Interviewer: What surface of the target does the binder cover?

Designer: A patch of strands and neighbouring loops on a DUF6504 domain-containing protein from unclassified Anaerolineae, where aromatic and aliphatic side chains lie among basic ones. The binder is a nanobody. Every structure and binding effect here is computed, with no experimental measurement behind it.

Interviewer: The target sequence, possibly one domain of the protein, is: MTSVEYRELVTVVPLTCGKLPLEFTWRGRRHRVRSVESFHTETKSHRNGVIQRRFFRLRTASGMRCLLSQEVERETWHLEKVLINQGGVR

The starting nanobody is: QVQLVESGGGLVQSGDSLRLSCTASGRISSLFAMGWYRQAPGKRRELVADIFSDGGTNYADSVKGRFTISRDNTKDTVYLQMNSLKPEDTAVYYCNAVPWSPEGDYWGKGTQVTVSS

The predicted pose of the binder on its target:
């Protein structure tokens, strides 16, 4: 599986509890999250503190698979990359 | 459908400890996250602590260093160890579970914690 790296800021509508993205807007288009396929947290120590990022590999209602990241302290989200599938055979 | 049952609440004195438990009707290893929220009379429900599928945790500033969230996947149970309790910790504590699908989350009925001075 190949991927296209973007690392672009997105806006996210979270689930009421704030833990899970329901929808994100990328390049002016809304993408509804169908499922989260995997999740992990990276913590990195830097001179002035700790940077924590949460990574969500997800599938949208339209079938796009992508990796979103959340910078926890800044409360910002990025679309890191889109995973490229050859057209699906059912 | 995940059902959540909280236990361990009660009346304690300032400085005491309590351990809350939340047992799920399904396997908690198949959930994205579980957590504890609390609501005092006349106040909004607020986050206390979360534990995520990768073991990562998150705490409200007001409880950092005093409360610890943990889980036991073999018992499908999440715990909140509450140390150095203060009267301002008095609230109904609710267990929350978040599935991997963003269709909604699940809530317990809550357990009362009352801390007297």
């Amino acid at each position: 599986m190949t991927s296209v790296e973007y690392r672009e800021l997105v806006t996210v509508v979270p689930l009421t509890c704030g833990k899970l993205p329901l929808e994100f807007t990328w390049r002016g288009r809304r993408h509804r999250v169908r499922s989260v396929e995997s999740f992990h947290t990276e913590t990195k120590s830097h001179r002035n503190g700790v940077i924590q990022r949460r990574f969500f590999r997800l599938r949208t209602a339209s079938g796009m698979r992508c990796l979103l990241s959340q910078e926890v302290e800044r409360e910002t989200w990025h679309l890191e990359k889109v995973l490229i599938n050859q057209g699906g055979v059912r | 459908q995940v059902q959540l049952v909280e236990s361990g609440g009660g009346l304690v004195q300032s400085g005491d400890s309590l351990r809350l438990s939340c047992t799920a009707s399904g396997r908690i290893s198949s959930l994205f996250a579980m957590g504890w929220y609390r609501q005092a009379p006349g106040k909004r429900r607020e986050l206390v602590a979360d534990i995520f599928s990768d073991g990562g945790t998150n705490y409200a500033d007001s409880v950092k260093g005093r409360f610890t969230i943990s889980r036991d996947n073999t018992k499908d149970t999440v715990y909140l160890q509450m140390n150095s309790l203060k009267p301002e910790d008095t609230a109904v504590y609710y267990c929350n579970a978040v599935p991997w699908s963003p269709e909604g989350d699940y809530w317990g009925k809550g357990t009362q914690v009352t801390v007297s001075s």

How do they meet?

Designer: Numbering is sequential along each chain and follows no antibody scheme. Target K19 forms a salt bridge with binder D50 and hydrogen bonds with binder Y37 and N96, while binder F32, A33 and F52 lie against it. Binder F32, F52, D54 and W100 gather around target F39. Binder D54 also hydrogen-bonds to target T41, and binder P102 rests on target L22, V33 and R34.

Interviewer: Taking that as the working design, what does D50N/S101D do?

Designer: The pair is predicted to diminish binding. D50N removes the CDR2 charge that pairs with target K19, and S101D adds a charge in CDR3, where serine only grazes target L20. The variant has no reliable modelled pose. Losing the salt bridge is a plausible cause, but the replacements cannot be judged separately here. Neither is kept.

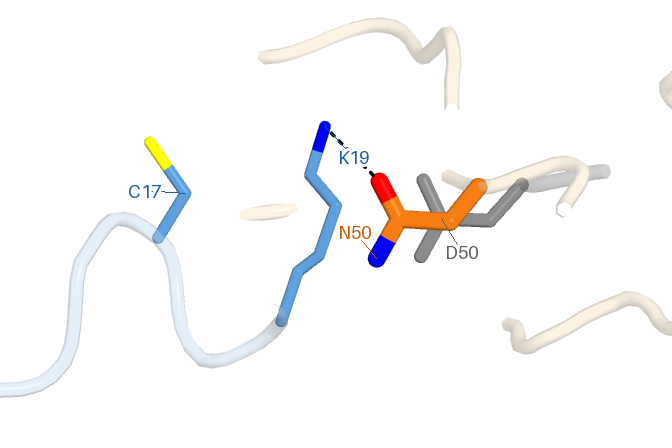
Binder D50N beside target C17 and K19, with the old side chain in gray, the new one in orange and target residues in blue. Here and below, any dashes link polar atoms that lie close in one sampled model; the discussion ignores those that don't recur across predictions.

Interviewer: What about D105S in CDR3?

Designer: It is predicted to be neutral. The aspartate brushes target L15 and C17, and serine brushes only C17, so the charge seems to contribute little here. The working design keeps D105.

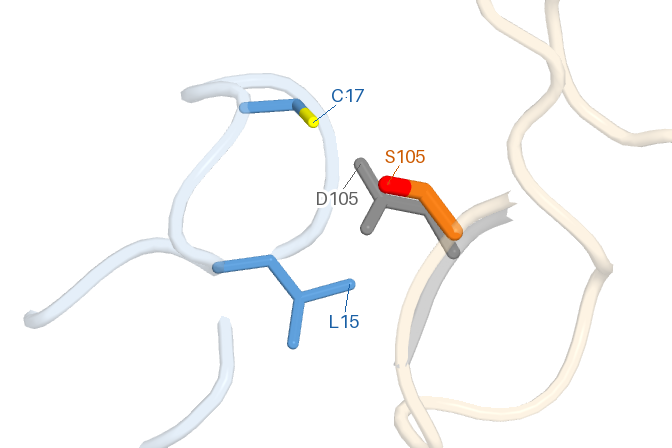
Binder D105S with target L15 and C17.

Interviewer: And F32L in CDR1?

Designer: Predicted affinity increases. Phenylalanine lies against target K19, L20, F39 and F56, whereas leucine in this model rests on F39. Elsewhere, binder W100 gains a backbone-to-backbone hydrogen bond with target V36, and binder D105 settles against target L15. A smaller hydrophobic side chain may let CDR3 seat more closely. F32L is carried forward.

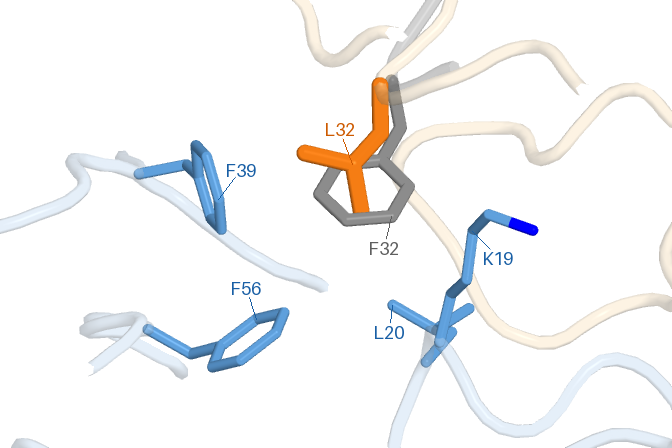
Binder F32L with target K19, L20, F39 and F56.

Interviewer: What happens with L32R at the same position?

Designer: It is predicted to be strongly deleterious. Leucine offers a nonpolar surface to target F39, and with arginine the complex cannot be modelled with confidence. A long, positive side chain probably suits neither that hydrophobic patch nor nearby target K19. Leucine stays.

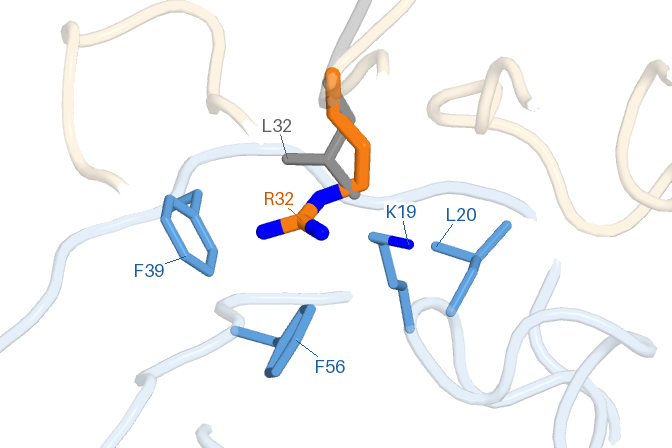
Binder L32R laid onto the earlier design's pose, with target K19, L20, F39 and F56.

Interviewer: How does S53L in CDR2 fare?

Designer: Predicted affinity decreases sharply. Serine only skims target F39, and the leucine design has no dependable pose, so contacts cannot explain the loss. There may be too little room for leucine, or the loop may need a small polar residue. S53 is retained.

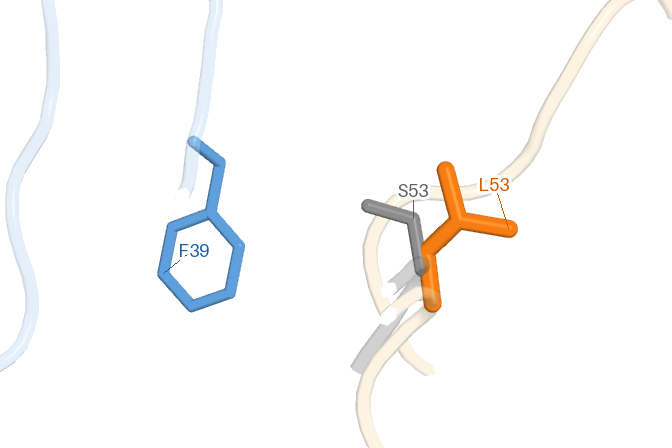
Binder S53L with target F39.

Interviewer: And N58S, also in CDR2?

Designer: That replacement is predicted to boost binding. Asparagine makes only glancing contact with target Q52, R54 and V72. Serine hydrogen-bonds to target R54, and the backbone of binder T57 gains a hydrogen bond to target Q52. The shorter polar side chain may let this stretch approach the target. S58 joins the working design.

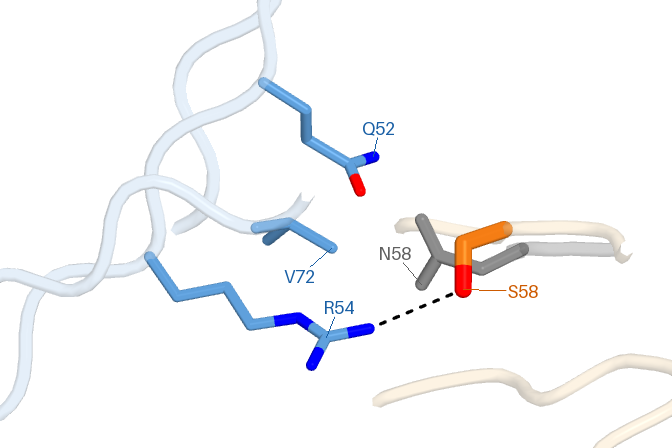
Binder N58S with target Q52, R54 and V72.

Interviewer: What does A33F in CDR1 do?

Designer: It is predicted to diminish binding greatly. Alanine lightly touches target K19 in the working design, while phenylalanine presses on target C17 and K19. Binder V98 shifts from target K19 to L15, binder P102 shifts from target L22 to L20, and binder D54 loses target H40. The ring appears to displace its neighbours, and alanine stays.

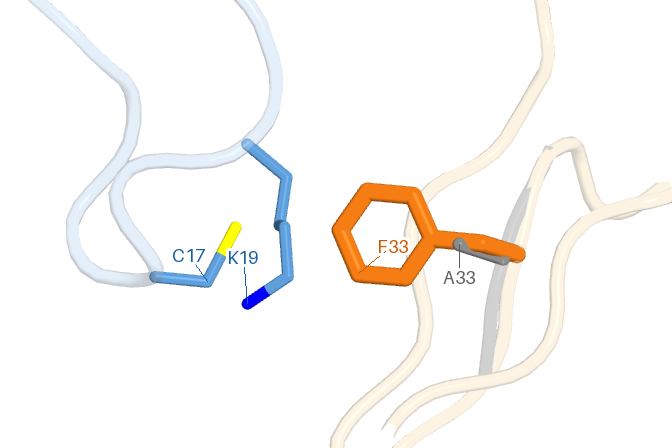
Binder A33F with target C17 and K19.

Interviewer: What about S53T?

Designer: Predicted affinity is essentially unchanged. Threonine skims target F39 as serine does, although binder L32 loses a contact with target L20. Set beside the leucine result, this suggests that the position tolerates small hydroxyl-bearing side chains. The working design keeps serine.

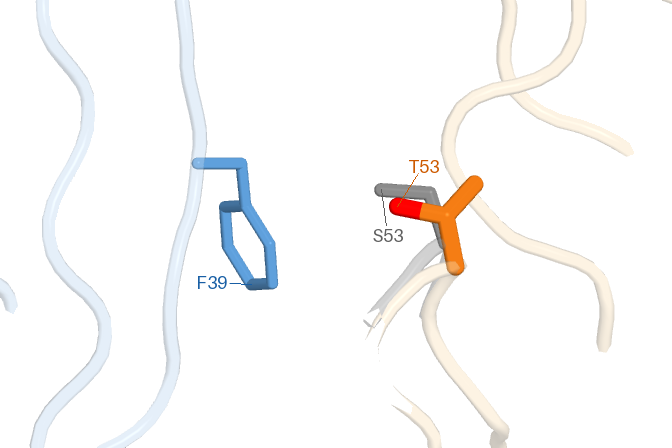
Binder S53T with target F39.

Interviewer: How does D50E compare?

Designer: It is predicted to be highly deleterious. In the working design, aspartate lies against target K19 and forms salt bridges with target K19 and R54, and glutamate does the same. Binder N96 gains a hydrogen bond to target K19, while binder L32 loses target L20. These contacts do not explain so large a loss, though the extra methylene may strain the fit. D50 stays.

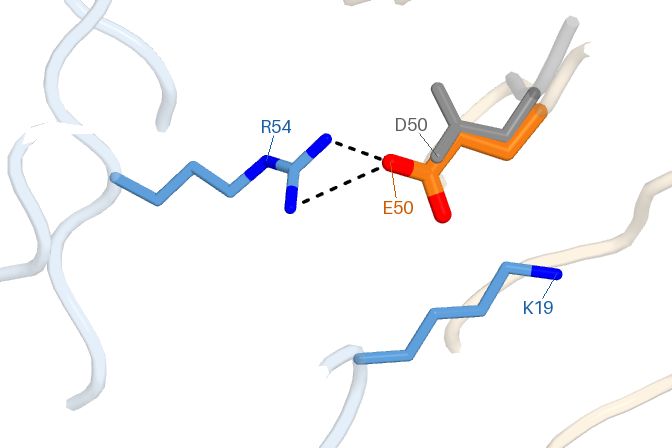
Binder D50E with target K19 and R54.

Interviewer: And D50G?

Designer: Predicted affinity decreases steeply. Glycine has no side chain to pair with target K19 or R54, and no trustworthy pose emerges. Together, the variants here suggest that both the charge and the length of aspartate matter, and it is retained.

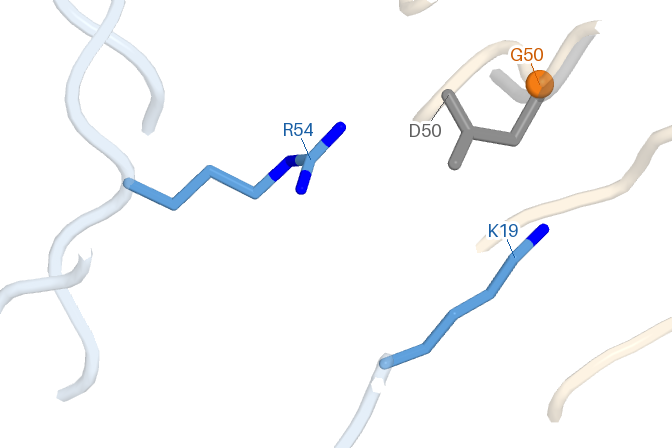
Binder D50G with target K19 and R54.

Interviewer: What comes of F52W/W100V?

Designer: Together they are predicted to be beneficial. In CDR2, tryptophan keeps phenylalanine's contacts with target K19, F39 and R54, and its larger ring also reaches target F56. In CDR3, valine gives up target S38 and F39 but still rests on target V36 and keeps the backbone hydrogen bond there. Binder D50 and S58 lose their polar links to target R54, and binder T57 its bond to target Q52. Broader aromatic contact may outweigh those losses, but neither replacement can be credited alone. Both are carried forward.

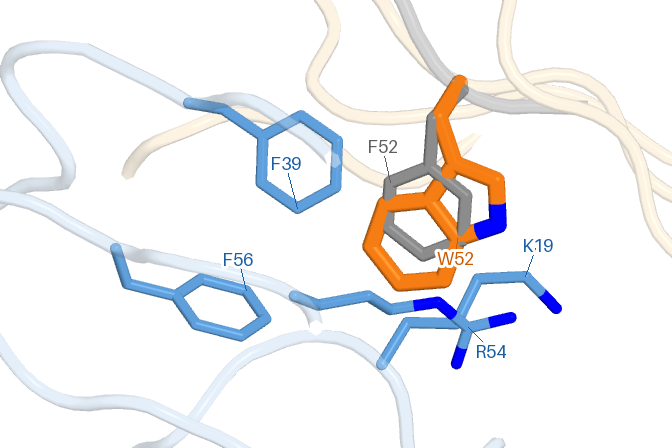
Binder F52W with target K19, F39, R54 and F56.

Interviewer: What does A33F do in this new working design?

Designer: Predicted affinity decreases greatly. Alanine sits against target K19, and phenylalanine reaches target L20 as well. New contacts appear elsewhere, but target K19 loses its hydrogen bond with binder Y37 and its close fit against binder D50 and V98. The ring probably crowds the lysine's pocket, and it is not kept.

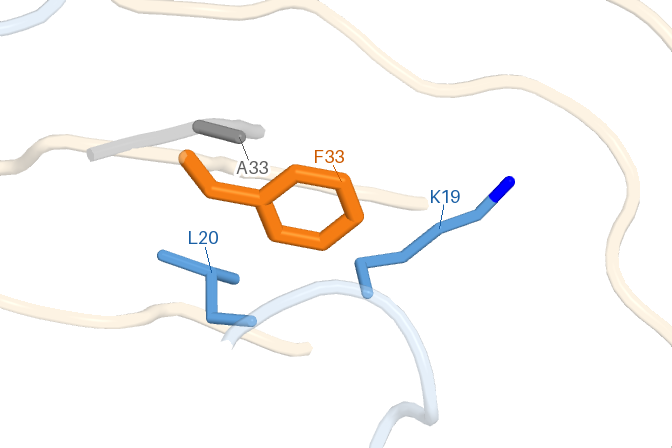
Binder A33F with target K19 and L20.

Interviewer: And A33R?

Designer: It is predicted to be strongly deleterious. Arginine touches target C17 in addition to K19, but that lysine loses its salt bridge with binder D50 and its hydrogen bond with binder Y37. Bulk is the likely problem shared with phenylalanine, and a positive charge beside lysine may add to it. Alanine stays.

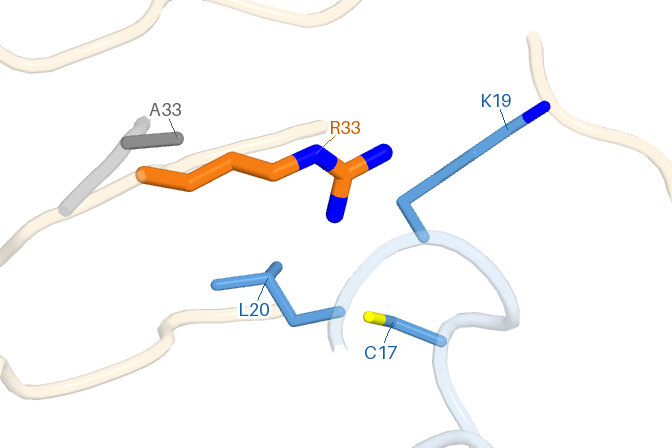
Binder A33R with target C17, K19 and L20.

Interviewer: What about G56S in CDR2?

Designer: This design is predicted to boost binding. Glycine has no lasting contact with the target, whereas serine nestles against target T41 and hydrogen-bonds to it. A small hydroxyl group seems well matched to that threonine, adding a contact with no evident cost elsewhere. S56 enters the working design.

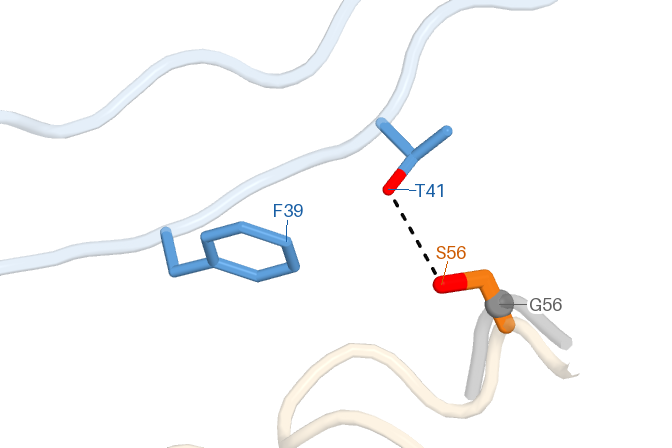
Binder G56S with target F39 and T41.

Interviewer: How does G104L in CDR3 fare?

Designer: Predicted affinity decreases. Glycine grazes target L15, and leucine finds no consistent partner. So faint a contact explains little, but the loop may rely on glycine's backbone freedom. G104 is retained.

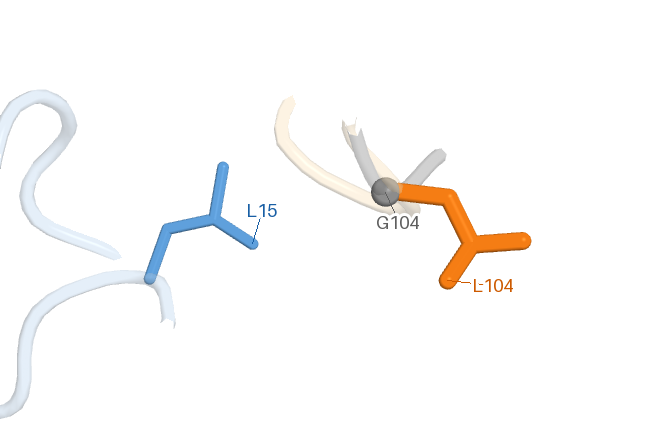
Binder G104L with target L15.

Interviewer: With S56 in place, what does A33F do?

Designer: It is predicted to diminish binding severely. Phenylalanine adds target L20 to alanine's contact with K19. Binder Y37 switches its hydrogen bond from target K19 to the backbone of target C17, binder D50 no longer fits closely against K19, and binder S56 loses its snug contact with target T41. Crowding is again the likely cause, and alanine stays.

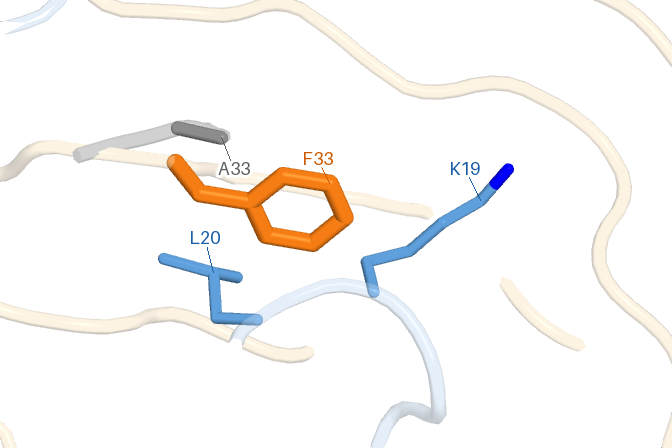
Binder A33F with target K19 and L20.

Interviewer: And N96A in CDR3?

Designer: It is predicted to be deleterious. Asparagine lightly touches target K19, while alanine has no stable contact. Binder V98 gains target C17 and binder P102 gains target L20 and L22, without making up the difference. The amide may help maintain the lysine's polar surroundings, although the contacts leave that uncertain. N96 is kept.

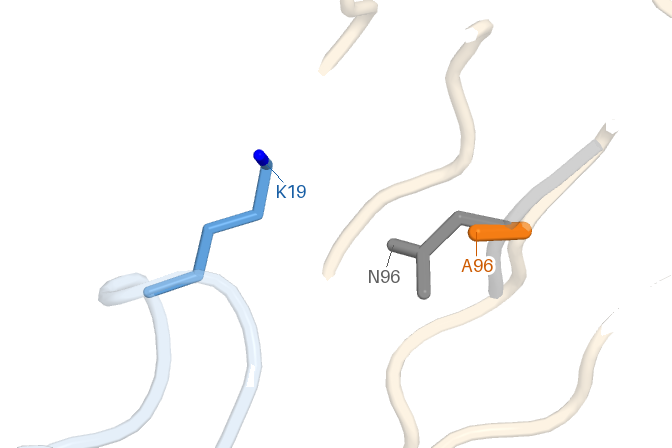
Binder N96A with target K19.

Interviewer: What happens with A33F/V100W?

Designer: Predicted affinity decreases sharply. Tryptophan keeps valine's interactions with target V36 and regains target S38 and F39. Phenylalanine touches target K19 as alanine does, but the lysine loses its hydrogen bond with binder Y37 and its close fit against binder D50 and V98. A33F alone gives a large predicted loss in this same working design, so it probably suffices to explain the result. Neither replacement is kept.

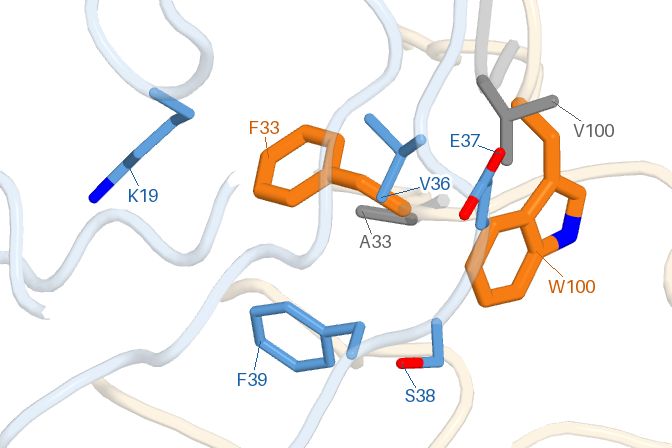
Binder A33F/V100W with target K19, V36, E37, S38 and F39.

Interviewer: Which design is best overall?

Designer: The one carrying F32L/F52W/G56S/N58S/W100V. Its predicted binding is far better than that of the starting nanobody, and its interface is modelled with confidence.

Its sequence is: QVQLVESGGGLVQSGDSLRLSCTASGRISSLLAMGWYRQAPGKRRELVADIWSDGSTSYADSVKGRFTISRDNTKDTVYLQMNSLKPEDTAVYYCNAVPVSPEGDYWGKGTQVTVSS

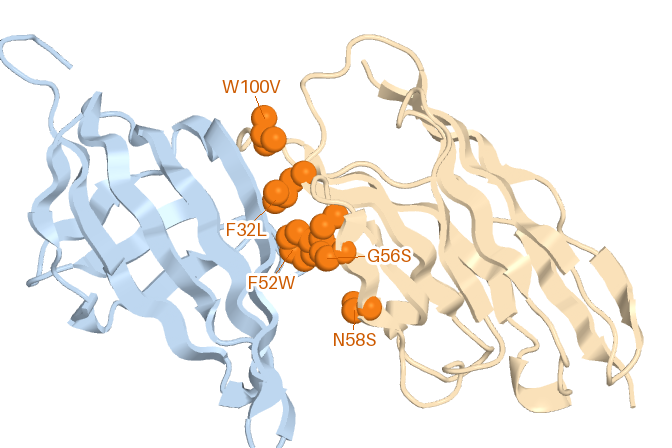
The whole final complex, with the target in pale blue, the binder in pale orange and the side chains that differ from the start as orange spheres.

Interviewer: What does this target want from a binder?

Designer: The predictions favor a closely fitted pocket for target K19. On the binder, that means aspartate at 50 for the salt bridge, framework Y37 for a hydrogen bond, a small alanine at 33, and V98 and N96 alongside.

Around target F39 and F56, they favor hydrophobic cover from binder leucine at 32 and tryptophan at 52, the latter assessed only together with valine at 100. Binder position 100 hydrogen-bonds to target V36 through its backbone, which does not require a large side chain. Near target T41, they favor short polar groups, namely binder D54 and S56. Serine is also favored at binder 58, though its bond to target R54 does not persist in the final model.

On the binder, the predictions argue against bulk at 33, arginine at 32, leucine at 53 or 104, alanine at 96, and lengthening or removing the acid at 50. Above all, they disfavor extra contacts gained at the expense of the pocket around target K19.